# Notes on a Helical Minibinder for VasD

The target is the type VI secretion lipoprotein VasD, part of the machinery that some bacteria use to inject toxins into neighboring cells. The site poses a mixed chemical problem. An aromatic strand edge sits beside a flexible-looking loop rich in proline, glycine and methionine, with lysines and a glutamate close by. A binder therefore needs greasy contacts and polar ones, side by side.

The binder is a 74-residue helical minibinder. All structures and outcomes here are computed, not measured: a model's judgment of the interface decides each result, and whether any design really binds is unknown.

Target sequence: MNRQRYLRLSIQALFLMAFALLSGCGSSSHSVPTHYSLVFRAHPQVNDAAPLKVRVLLLKSDADFMSADFYSLQNNAAGLLGGNLLNSDQFFLMPGQLNKALKGQTTPEARYIGILAEYQSLDGKKWRLSLPLPVPDEGHFYQIWQSSPDELKADIIADISGLRAVNE

Starting binder sequence: DEDEEEREAELMLRLARPFARAFLRLQQKLERADDDDEDEKEEALEELEELAQEFAELAWEMYLRRKRLRAARQ

In the starting model, binder helix 1 places Arg17 on target Ala49, and Ala20 and Leu24 on target Met94. Binder helix 2 does more. Glu49 forms a salt bridge with target Lys100, Gln53 hydrogen-bonds to the backbone of target Phe92, and Ala56 and Glu57 pack against that same Phe92. Trp60 spans target Lys53, Phe92 and Glu118, while Tyr63 covers target Gln120. This is the first parent sequence.

## Leu58Met

Assuming the binder acquires Leu58Met, the complex with the target is predicted to be about as stable as before. The parent sequence stays. Position 58 is on binder helix 2, and neither leucine nor methionine makes a steady target contact. Swapping one greasy side chain for another here probably changes little that the target can feel.

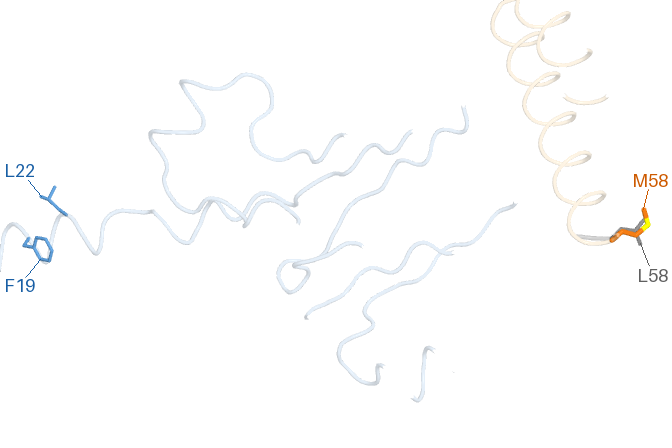
Close-up of Leu58Met near target Phe19 and Leu22, with the old side chain gray, the new one orange and the target's residues blue. In every panel, a dashed line is a polar contact in that particular model; the text goes by what most predictions agree on, which may be fewer bonds.

## Gln53Lys with Glu57Val

As far as binding the target goes, Gln53Lys with Glu57Val is predicted to be detrimental, so the parent sequence is kept. Both positions face target Phe92 from binder helix 2: Gln53 hydrogen-bonds to its backbone and packs against it, and Glu57 also packs there. Neither new side chain is placed reliably. Loss of the glutamine's contacts may contribute, but the pair cannot be separated here.

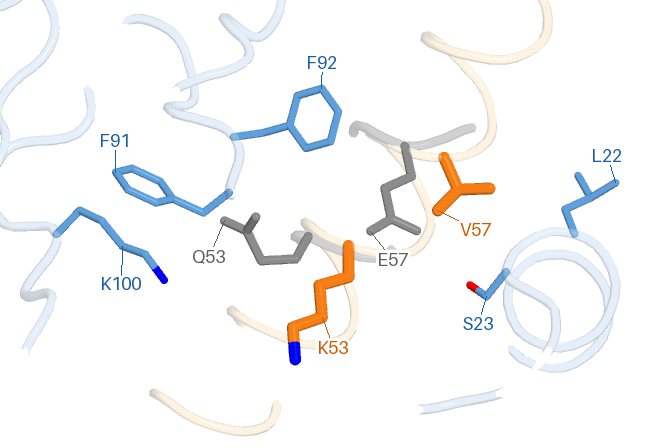
Close-up of Gln53Lys and Glu57Val, laid onto the earlier design's pose, near target Leu22, Ser23, Phe91, Phe92 and Lys100.

## Leu51Lys with Glu57Ala

Probably, Leu51Lys with Glu57Ala leaves the binder binding the target about as tightly, by the model's estimate. The parent sequence remains in place. Binder position 51 has no steady target contact before or after. At position 57, alanine still packs on target Phe92, as glutamate did. The acidic group at 57 is probably not essential to that contact.

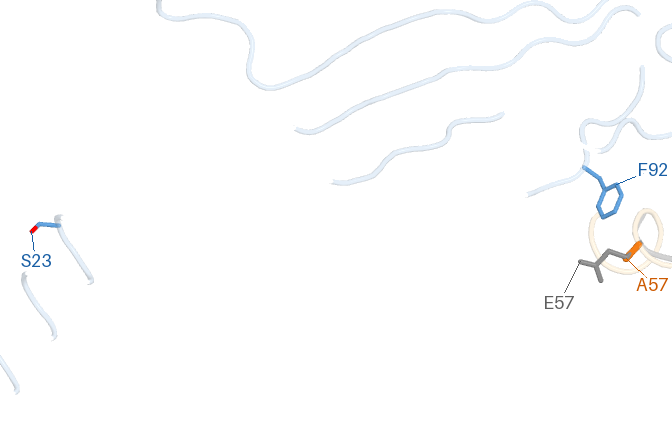
Close-up of Glu57Ala near target Ser23 and Phe92.

## Glu49Asp

Per the model, Glu49Asp probably enhances recognition of the target, and by a large margin. It becomes the new parent sequence. Near the start of binder helix 2, Glu49 packs on target Lys100 and pairs with its charge. Asp49 keeps both interactions and adds a hydrogen bond to target Gln97. The pose also shifts: on helix 1, Ala20 reaches target Pro95, Phe23 reaches Met94 and Leu24 reaches Gly96. Keeping the negative charge while gaining a polar partner plausibly helps, alongside the wider loop contact.

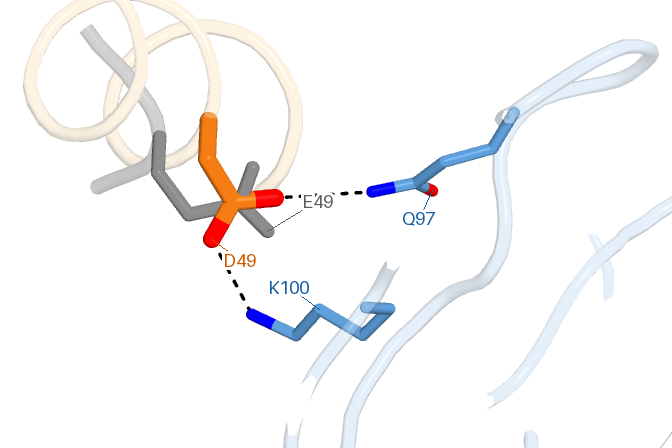
Close-up of Glu49Asp near target Gln97 and Lys100.

## Tyr63Ala

With Tyr63Ala, the overall complex seems far more loosely bound in the prediction, and the Glu49Asp parent sequence stands. Tyr63, on binder helix 2, packs on target Gln120; Ala63 hardly reaches it. The pose shifts, and although Leu24 gains target Gln97, contacts from Ala20 to Pro95, Phe23 to Met94 and Gln27 to Gln97 disappear. The small alanine probably leaves too little surface to cover Gln120.

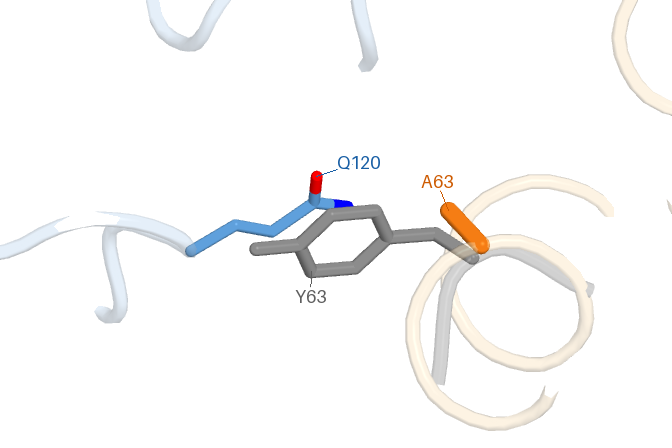
Close-up of Tyr63Ala near target Gln120, with the old binder laid onto the new pose.

## Gln27Asp with Lys67Gln

For the Gln27Asp and Lys67Gln variant, the interface with the target is predicted to bind far worse. The parent sequence is unchanged. On binder helix 1, Gln27 packs on target Gln97 and Leu98 and hydrogen-bonds to the backbone of Leu98; Asp27 keeps no steady contact. Lys67, on helix 2, has only marginal contact with target Tyr71 and Gln74, and Gln67 has none that lasts. The hydrogen bond from Asp49 to target Gln97 goes too. The shorter, charged aspartate may suit the loop poorly, though the two mutations are not tested apart.

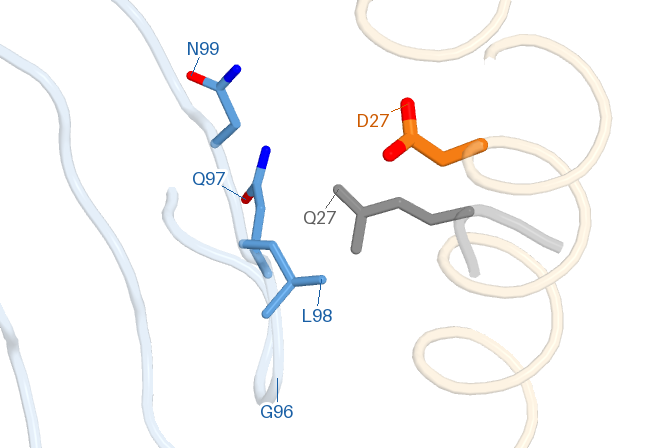
Close-up of Gln27Asp near target Gly96, Gln97, Leu98 and Asn99.

## Gln53Trp

Assuming the binder acquires Gln53Trp, the complex with the target is predicted to be far less stable. The parent sequence holds. This mutation stands alone, so the predicted loss belongs to position 53. Gln53 both packs on target Phe92 and hydrogen-bonds to its backbone, whereas the model cannot settle where Trp53 goes. Aromatic bulk probably does not replace the compact, polar glutamine.

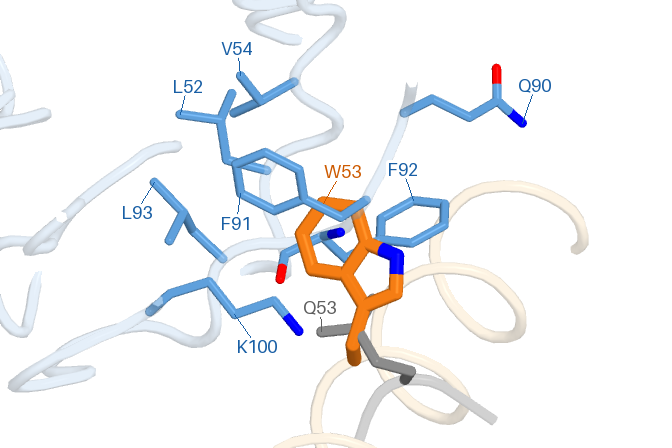
Close-up of Gln53Trp, laid onto the earlier design's pose, near target Leu52, Val54, Gln90, Phe91, Phe92, Leu93 and Lys100.

## Ala56Trp with Trp60Tyr

As far as binding the target goes, Ala56Trp with Trp60Tyr is predicted to be strongly detrimental; the parent sequence is retained. Both residues lie on binder helix 2. Trp56 keeps Ala56's contacts with target Pro51 and Phe92 and adds Met94. Tyr60 keeps target Lys53, Phe92 and Glu118 and adds hydrogen bonds to Gln74 and Glu118. Yet the pose shifts, and helix 1 loses Phe23 on target Met94 and Gln27 on Gln97 and the Leu98 backbone. The large side chain at 56 may force that shift, but the pairing leaves the cause open.

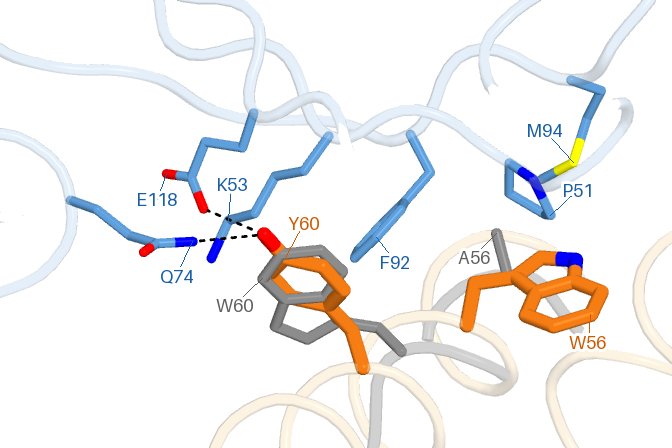
Close-up of Ala56Trp and Trp60Tyr near target Pro51, Lys53, Gln74, Phe92, Met94 and Glu118.

## Ala56Ile

Probably, Ala56Ile leaves the binder binding the target much less tightly, according to the prediction. The parent sequence carries on. Ala56 packs neatly on target Pro51 and Phe92, but Ile56 has no dependable placement. Both side chains are nonpolar, so added size is the likelier problem.

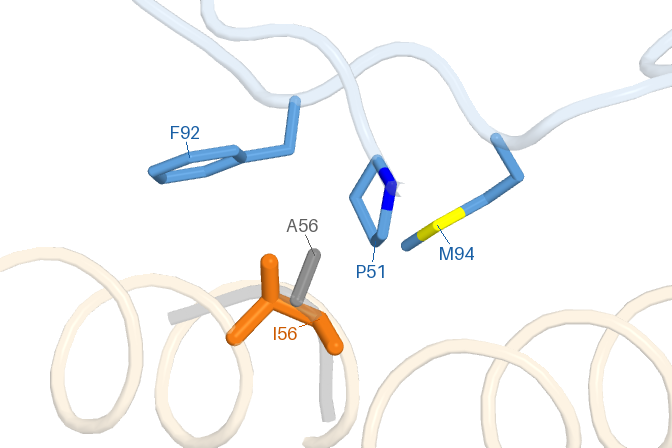
Close-up of Ala56Ile near target Pro51, Phe92 and Met94.

## Gln27Ile

Per the model, Gln27Ile probably impairs recognition of the target severely, and the parent sequence is not replaced. Gln27's packing on target Gln97 and Leu98 vanishes, as does its hydrogen bond to the Leu98 backbone. The pose shifts, costing Ala20 its contact with target Pro95, Phe23 its contact with Met94, and Asp49 its hydrogen bond to Gln97. Isoleucine's side chain cannot hydrogen-bond, which probably matters beside this loop.

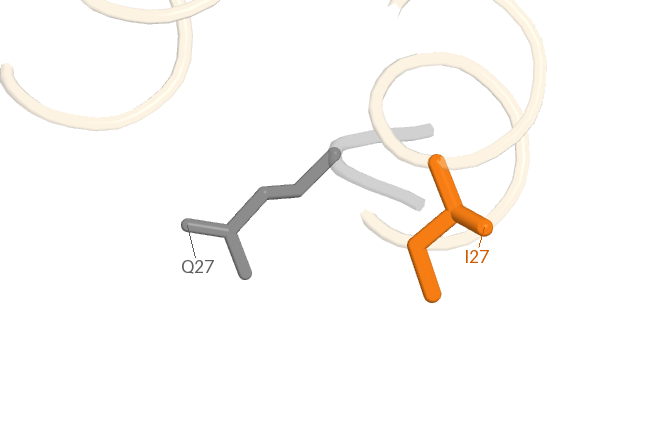
Close-up of Gln27Ile, with the old binder laid onto the new pose and no target residue close enough to be drawn.

## Gln53Arg

With Gln53Arg, the overall complex seems far more loosely bound in the prediction. The parent sequence stays put. Arg53 is polar, but the model gives it no trustworthy position, so Gln53's contacts with target Phe92 cannot be counted on. Its length and positive charge are probably poor substitutes for a neutral amide.

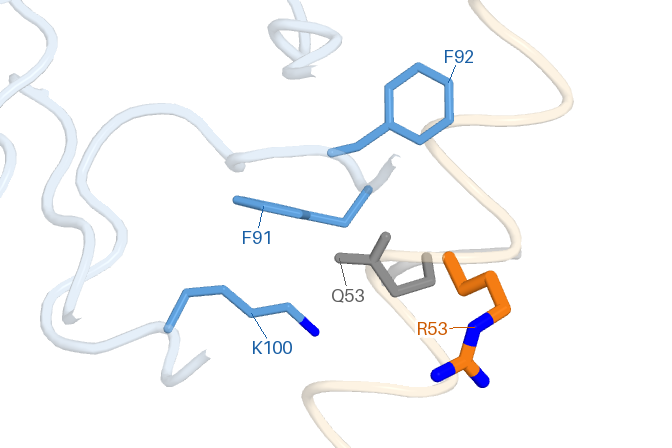
Close-up of Gln53Arg, laid onto the earlier design's pose, near target Phe91, Phe92 and Lys100.

## Glu31Tyr with Gln53Leu

For the Glu31Tyr and Gln53Leu variant, the interface with the target is predicted to bind far worse, leaving the parent sequence as it was. Glu31, on binder helix 1, only grazes target Leu98, while Gln53 is firmly engaged with target Phe92. Both replacements are placed without confidence. Leu53 is similar in size to glutamine but cannot hydrogen-bond through its side chain, a probable handicap; the share owed to Tyr31 is unknown.

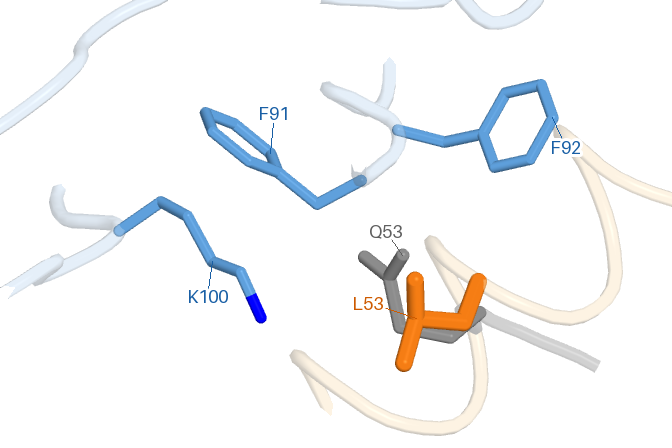
Close-up of Gln53Leu, laid onto the earlier design's pose, near target Phe91, Phe92 and Lys100.

## Lys67Phe

Assuming the binder acquires Lys67Phe, the complex with the target is predicted to be far less stable, and the parent sequence remains. Lys67 lies toward the end of binder helix 2, with only slight contact to target Tyr71 and Gln74. Phe67 makes no steady contact. So small a loss does not explain so large a predicted drop.

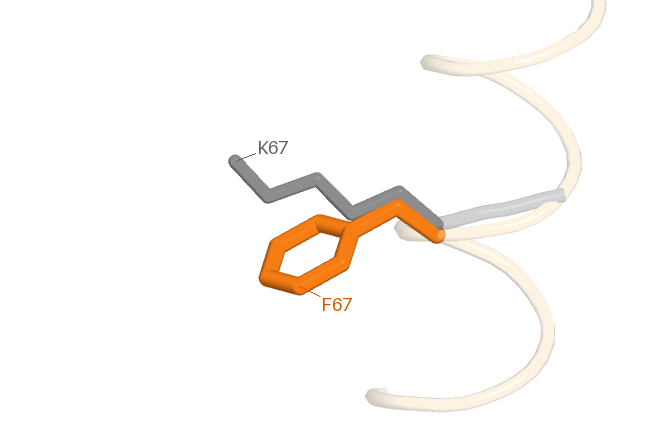
Close-up of Lys67Phe, with the old binder laid onto the new pose and no target residue close enough to be drawn.

## Ala52Ile with Gln53Tyr

As far as binding the target goes, Ala52Ile with Gln53Tyr is predicted to be strongly detrimental. The parent sequence is kept. These neighbors on binder helix 2 touch different parts of the target: Ala52 packs on Met94, Gln53 on Phe92. Neither new side chain has a reliable position. Both are bulkier, which may crowd the interface, but their effects cannot be split.

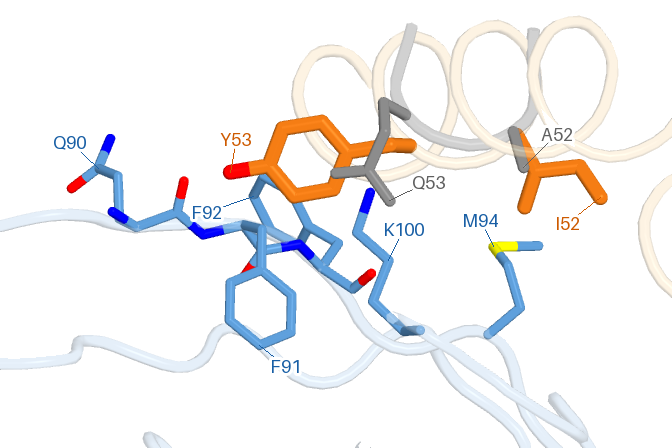
Close-up of Ala52Ile and Gln53Tyr, laid onto the earlier design's pose, near target Gln90, Phe91, Phe92, Met94 and Lys100.

## Leu24Met with Glu42Ala

Probably, Leu24Met with Glu42Ala leaves the binder binding the target more tightly, a plain gain in the prediction. This double variant becomes the parent sequence. On binder helix 1, Leu24 packs on target Gly96; Met24 keeps that contact and adds Pro44 and Pro95. Position 42, at the start of helix 2, has no steady target contact either way. Methionine's long, nonpolar side chain plausibly suits the proline-lined surface, although Glu42Ala is not ruled out as a contributor.

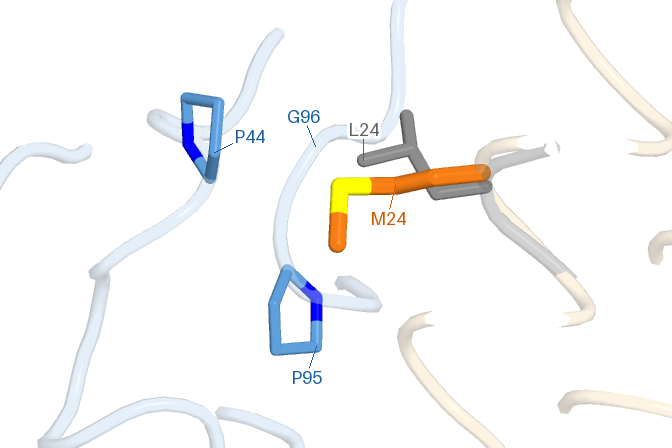
Close-up of Leu24Met near target Pro44, Pro95 and Gly96, with the old binder laid onto the new pose.

## Ala56Met

Per the model, Ala56Met probably impairs recognition of the target by a wide margin, so the parent sequence is unchanged. Met56 still packs on target Pro51 and Phe92, but the pose shifts around it. Ala16 and Ala20 gain target Pro51 and Arg17 gains Ala50, while Met24 loses Pro44 and Pro95 and Gln27 loses its hydrogen bond to the Gly96 backbone. The extra length at 56 probably disturbs the fit on helix 1.

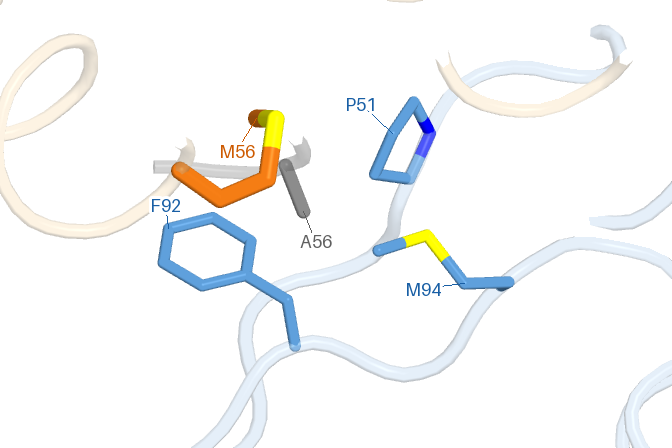
Close-up of Ala56Met near target Pro51, Phe92 and Met94.

## Ala16Met with Phe19Tyr

With Ala16Met and Phe19Tyr, the overall complex seems far more loosely bound in the prediction, and the parent sequence stands. Both positions are on binder helix 1. Ala16 lightly touches target Ala49 and Pro51, and Phe19 packs on Met94. The variant adopts a different pose, with Met16 on target Ser10 and Leu14 and Tyr19 without steady contact. Tyrosine's added polarity may weaken the match to Met94, but neither mutation is isolated.

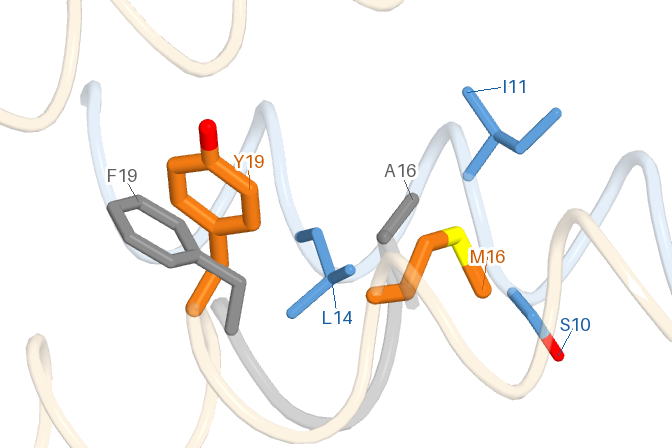
Close-up of Ala16Met and Phe19Tyr near target Ser10, Ile11 and Leu14, with the old binder laid onto the new pose.

## The resulting design

The best predicted design carries Leu24Met, Glu42Ala and Glu49Asp, and is predicted to bind far better than the starting sequence.

Final binder sequence: DEDEEEREAELMLRLARPFARAFMRLQQKLERADDDDEDEKAEALEELDELAQEFAELAWEMYLRRKRLRAARQ

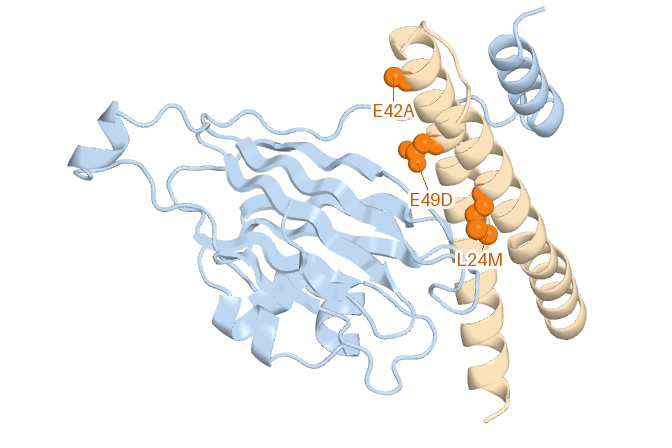
The whole final complex, with the target pale blue, the binder pale orange and the side chains that differ from the start shown as orange spheres.

## What this target wants from a binder

The predictions favor a short acid at binder position 49, where aspartate pairs with target Lys100 and also reaches Gln97. They favor glutamine at 53, against target Phe92: tryptophan and arginine each fail there alone in the model, while lysine, leucine and tyrosine fare poorly alongside other mutations. Glutamine also looks preferred at 27, where it meets the target's Gly96 to Leu98 loop; isoleucine is predicted to be much worse alone, and aspartate is so in a pair.

Position 56 wants to stay small. Isoleucine and methionine are each strongly disfavored there, even though methionine keeps the local contacts, and tryptophan does no better in a pair. Position 63 needs a side chain large enough to cover target Gln120, as tyrosine does. At 24, a long, flexible, nonpolar side chain looks promising against target Pro44, Pro95 and Gly96, though that gain arrives together with Glu42Ala.

Some positions carry less certain lessons. Phe19 and Ala52 both pack on target Met94, but their replacements are tested only in pairs. Trp60 spans target Lys53, Phe92 and Glu118, and its own contribution is not isolated. Lys67 is best left alone or changed with care, since phenylalanine is strongly disfavored for reasons the contacts do not show. Positions 57 and 58 seem more forgiving, at least toward alanine and methionine respectively.

The broader caution is to avoid adding bulk where helix 2 already sits close to the target. In these predictions, a mutation that keeps or even adds local contacts can still shift the pose and cost helix 1 its hold on the loop.